User: The target is a HEPN domain-containing protein from Dyadobacter: MASAATLKLLALERLRDAECLIANGNIGGAYYIGGYAIELALKAVVCRKLDIEMFEKDAVPRHISKSFMIHDLSDLITLAGLSRELETHCRSDSAFQISWSLVSDWSEQRRYDLACQPEKAKIFVFSLKIVMLWLQKSW

The starting nanobody, numbered sequentially rather than by an antibody scheme: QLQLVESGGGLVQAGGSLRLSCTASGSASDMGWFRQGPGKEREFVAVIDESGGFTYYVDSVKGRFTISRDNAKNTLYLQMNSLKSEDTAVYYCAADDMWIVAPDYWGKGTRVTVSS

All structures and outcomes here are computed, with nothing measured in a lab.

Could p.Ile48Leu + p.Ile100Leu + p.Ala102Tyr boost binding?

Advisor: No, predicted binding falls sharply. Originally, binder Ile100 rests on target Leu133, while Ile48 and Ala102 graze target Phe126 and Arg16. The variant cannot be placed reliably, so no single mutation takes the blame.

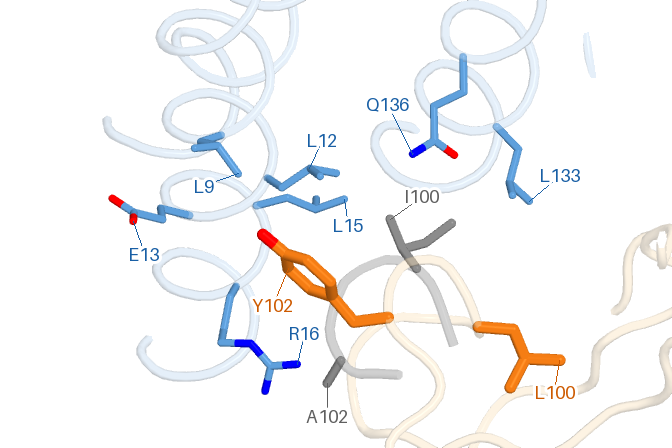
p.Ile100Leu + p.Ala102Tyr near target Leu12, Arg16 and Leu133, with old side chains gray, new ones orange and target residues blue. In every panel, a dashed line is a polar contact in that particular model; some don't hold up in repeat predictions, and the text doesn't count them.

User: Would I regret ordering p.Val47Leu + p.Trp99Ser?

Advisor: No, predicted binding improves, making this the template for subsequent variants. Binder Leu47 keeps valine's contact with target Phe126. Where Trp99 leaned on target Lys129, Ser99 meets target Leu15 and makes a backbone hydrogen bond to Glu19. Binder Val101 gains another to target Gln136. Either mutation could be responsible.

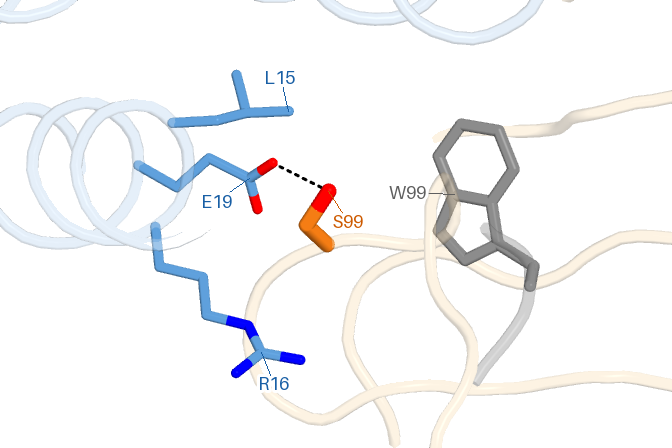
p.Trp99Ser near target Leu15, Arg16 and Glu19, with the old binder overlaid on the new pose.

User: Does binding survive p.Leu47Val + p.Ala102Asn intact?

Advisor: No, it is predicted to weaken. Binder position 102 touches target Leu12 either way, but the shorter Val47 hardly reaches target Phe126. Looser packing may be the cost, though Asn102 could contribute.

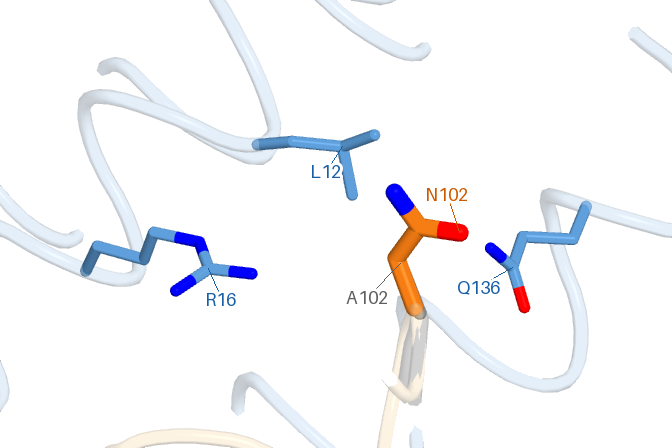
p.Ala102Asn near target Leu12, Arg16 and Gln136.

User: p.Phe54Leu + p.Met98Ala would impair recognition. True?

Advisor: Not true; predicted recognition stays about level, and the template stands. Binder Leu54 keeps target Ile123 and Phe126 but loses Lys122. Binder Ala98 keeps target Arg16 but loses Glu19 and Cys20. Those lost contacts seem dispensable here.

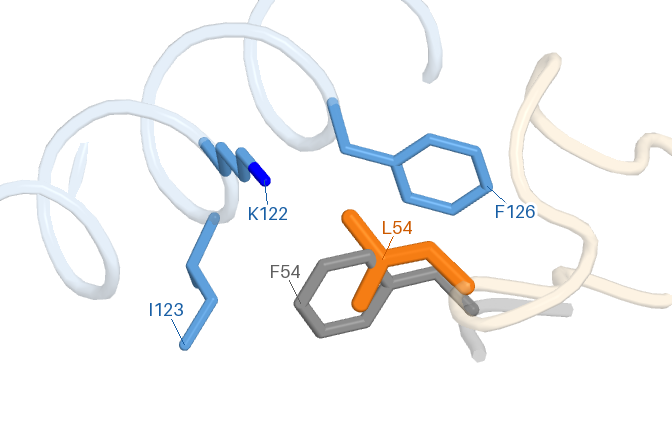
p.Phe54Leu beside target Lys122, Ile123 and Phe126.

User: Could p.Leu47Trp + p.Tyr56Asn strengthen binding?

Advisor: No, modelled binding is far worse, with no dependable pose. Template Tyr56 hydrogen-bonds to target Asp93 and lies against Ala95, Phe126 and Ile130. Asparagine probably cannot cover that surface, and Trp47 may crowd target Phe126, where leucine fits.

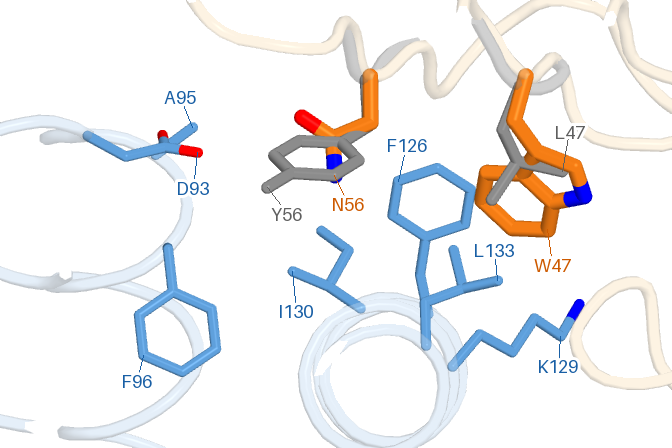
p.Leu47Trp + p.Tyr56Asn overlaid on the earlier pose, near target Asp93, Phe126 and Ile130.

User: Is p.Met31Trp something I'd regret ordering?

Advisor: Probably; predicted binding gets worse. Neither side chain touches the target consistently, so contacts don't explain the decline.

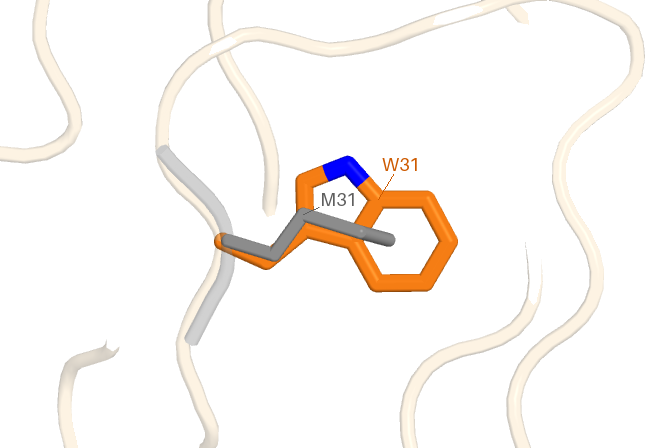
p.Met31Trp, with no target residue close enough to draw.

User: Does binding hold up under p.Phe54Arg + p.Asp96Gln?

Advisor: Yes, it is predicted to stay about the same, and the template is unchanged. Binder Arg54 keeps target Phe126 and trades packing against Lys122 and Ile123 for a salt bridge to Glu119, which may compensate. Binder position 96 only brushes target Arg16 either way.

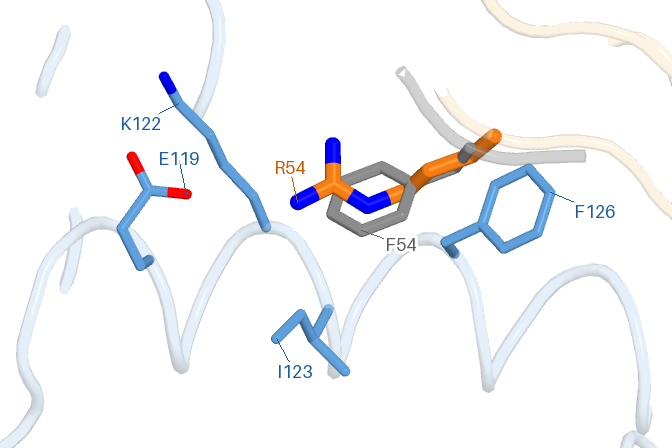
p.Phe54Arg near target Glu119, Lys122 and Phe126.

User: p.Leu47Val + p.Thr55Asn + p.Val101Thr would impair recognition. True?

Advisor: True, severely, in the prediction, although the contacts scarcely change. Binder positions 47 and 55 remain by target Phe126, and Thr101 keeps valine's target partners, including Leu15, Met132 and Leu133. A hydroxyl may suit that greasy patch poorly, or shortening Leu47 may matter.

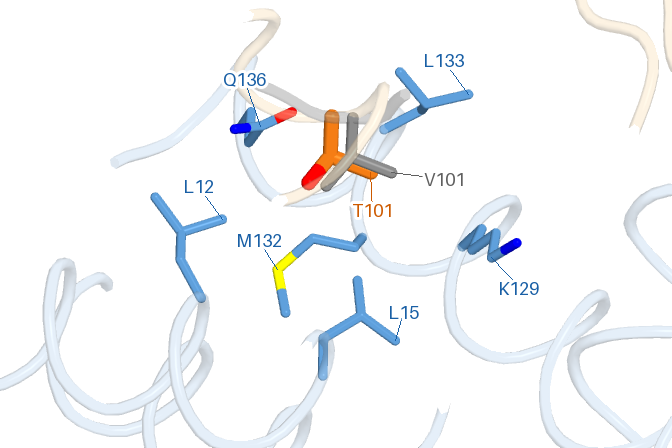
p.Val101Thr among target Leu15, Met132, Leu133 and Gln136.

User: Could p.Tyr56Trp + p.Asp96Ile + p.Val101Tyr raise affinity?

Advisor: No, predicted affinity drops steeply. Binder Trp56 lacks tyrosine's hydroxyl and loses the hydrogen bond to target Asp93, whose salt bridge with binder Lys62 also goes. Tyr101 loses target Met132, and Ile96 no longer grazes target Arg16. Their effects can't be separated.

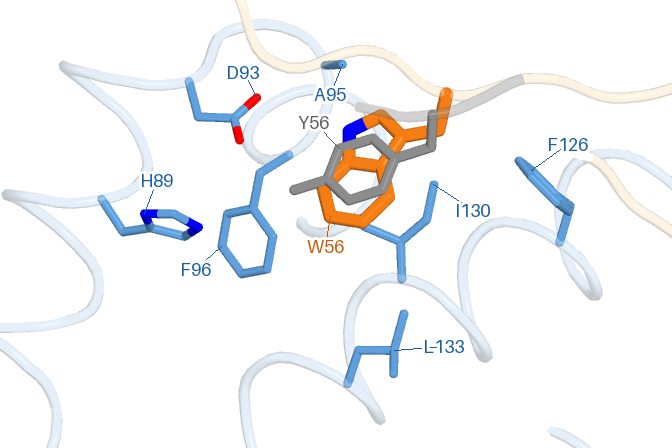
p.Tyr56Trp near target Asp93, Ala95, Phe126 and Ile130.

User: Would I regret ordering p.Met31Trp + p.Ile48Thr + p.Ser99Phe?

Advisor: No, computed binding improves, and all three enter the template. Binder Phe99 gives up serine's backbone bond to target Glu19 but nestles among Leu12, Leu15, Lys129, Met132, Leu133 and Gln136, a largely hydrophobic helical surface suited to a ring. The pose shifts, and binder Glu50 gains a salt bridge to target Lys122. Trp31 makes no lasting contact and Thr48 only skims target Phe126, so Phe99 is the plausible, unproven, driver.

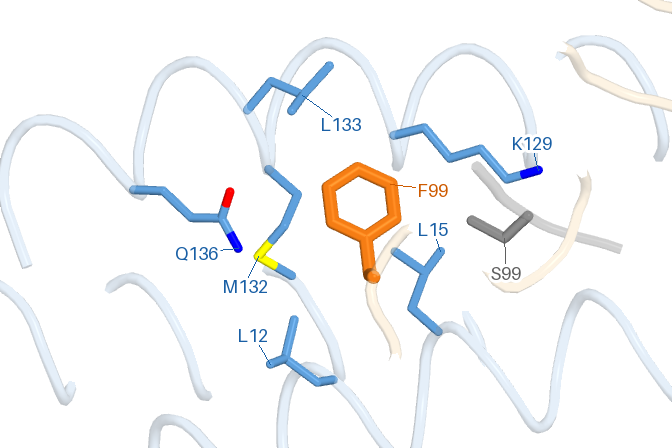
p.Ser99Phe among target Leu12, Leu15, Met132 and Leu133, with the old binder overlaid on the new pose.

User: Does binding survive p.Leu47Val alone?

Advisor: No, it is predicted to weaken greatly. Valine still touches target Phe126, but the pose moves and binder Glu50 loses target Lys122. Leucine's extra reach may hold the binder in position, consistent with the earlier variants that restore valine.

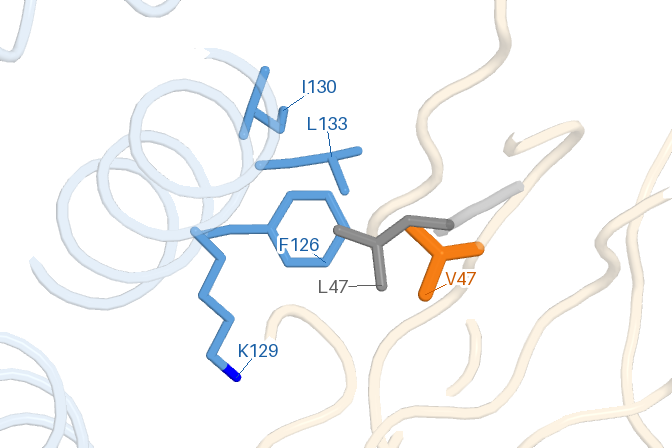
p.Leu47Val beside target Phe126, Lys129 and Ile130.

User: p.Pro103Ala would impair recognition. True?

Advisor: True, predicted recognition suffers badly. Neither residue has a stable target contact, yet binder Glu50 loses target Lys122, and binder Tyr56 switches its hydrogen bond from target His89 to Asp93. Proline's rigidity may shape the loop carrying binder Phe99.

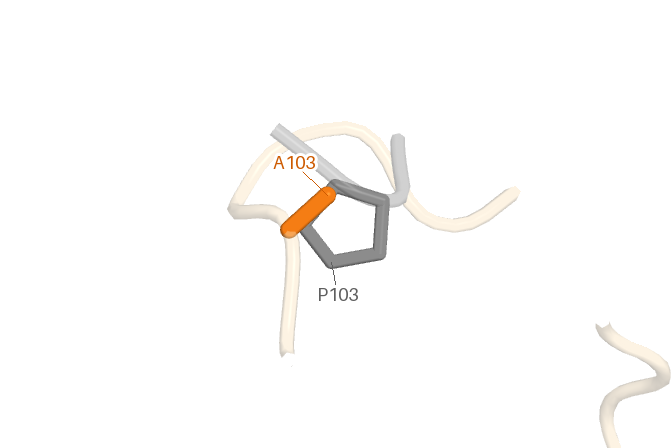
p.Pro103Ala, with no target residue near enough to show.

User: Could p.Phe54Glu + p.Phe99Trp boost binding?

Advisor: No, expected binding is much weaker. Of Phe99's target partners, Trp99 keeps only Leu133, suggesting the larger ring fits poorly. Binder Glu54 loses target Ala95 and Ile98 and puts a charge against Phe126. Both could hurt.

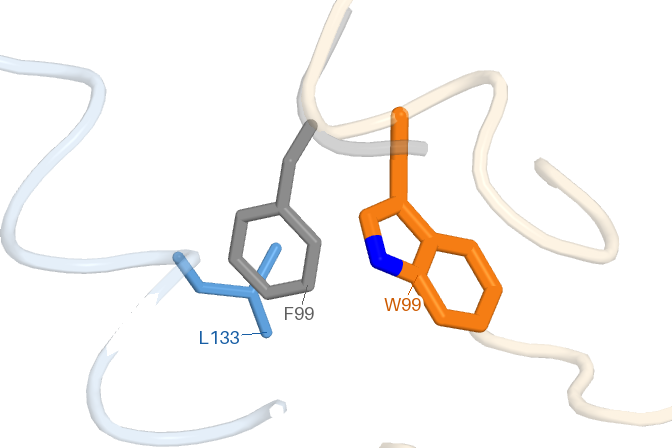
p.Phe99Trp beside target Leu133, with the old binder overlaid on the new pose.

User: Is p.Asp97Glu + p.Ile100Met an order I'd regret?

Advisor: Probably; predicted binding is far worse. Binder Glu97 preserves a salt bridge to target Arg16, but Met100 leaves that arginine and merely grazes target Gln136. The pose shifts and binder Glu50 loses target Lys122, perhaps because the longer side chains rearrange the loop.

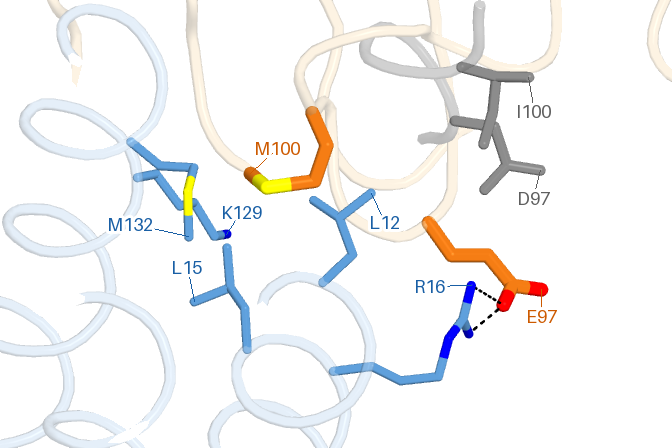
p.Asp97Glu + p.Ile100Met near target Leu12, Leu15 and Arg16, with the old binder overlaid on the new pose.

User: Does binding survive p.Ile100Glu intact?

Advisor: Yes, and it is predicted to improve, so this becomes the template. Binder Ile100 simply rested against target Arg16, whereas Glu100 forms a salt bridge with it. Charge pairing likely explains the gain.

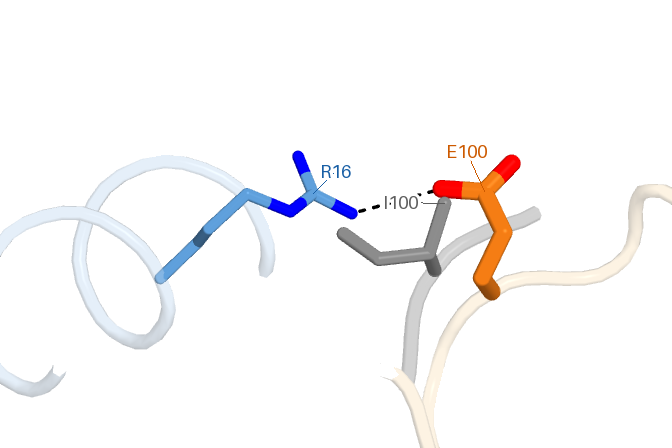
p.Ile100Glu beside target Arg16.

User: p.Asp30Asn + p.Leu47Phe + p.Asp96Gly would impair recognition. True?

Advisor: True, predicted recognition falls sharply, and no reliable pose emerges. Asn30 removes the charge that pairs with target Lys129, Phe47 may crowd target Phe126, and Gly96, replacing an aspartate that brushes target Glu19, may loosen its loop. Any could contribute.

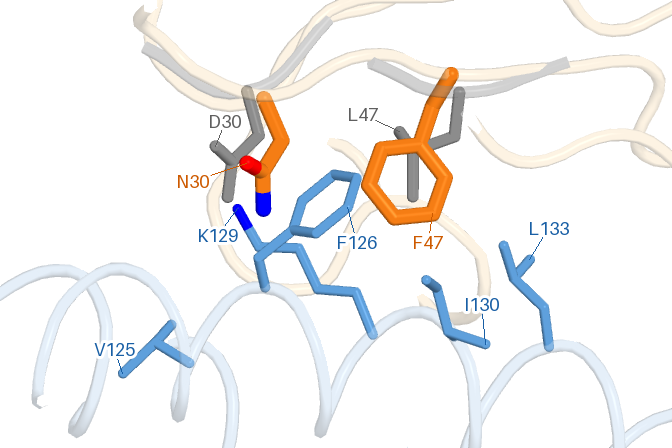
p.Asp30Asn + p.Leu47Phe overlaid on the earlier pose, near target Phe126 and Lys129.

User: Which variant ranks highest overall?

Advisor: The one carrying p.Met31Trp + p.Val47Leu + p.Ile48Thr + p.Trp99Phe + p.Ile100Glu, with a confidently modelled interface and far better predicted binding than the start: QLQLVESGGGLVQAGGSLRLSCTASGSASDWGWFRQGPGKEREFVALTDESGGFTYYVDSVKGRFTISRDNAKNTLYLQMNSLKSEDTAVYYCAADDMFEVAPDYWGKGTRVTVSS

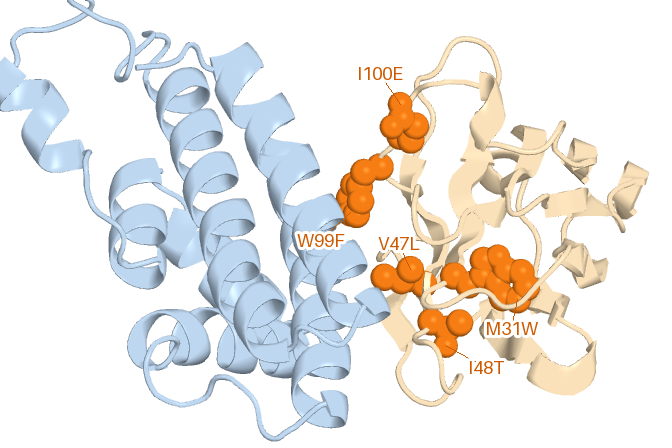
The final complex, with the target pale blue, the binder pale orange and side chains that differ from the start as orange spheres.

User: What does this target want from a binder?

Advisor: The predictions favor hydrophobic packing on its helices, bordered by salt bridges. Single mutations give the clearest support to binder Leu47 against target Phe126, an acidic side chain at 100 facing target Arg16, and Pro103, probably for loop shape. Combined mutations suggest phenylalanine at 99 for the patch around target Leu15 and Leu133, and tyrosine at 56 near target His89 and Ile130. Binder Asp30, Glu50 and Lys62 pair with target Lys129, Lys122 and Asp93, respectively, though none is tested alone. Binder position 54 tolerates leucine or arginine in an earlier template.

The predictions disfavor valine at 47 and alanine at 103. With less certainty, since other mutations accompany them, they also disfavor aromatics at 47, glutamate at 54, tryptophan at 99, and replacing binder Tyr56 or Val101.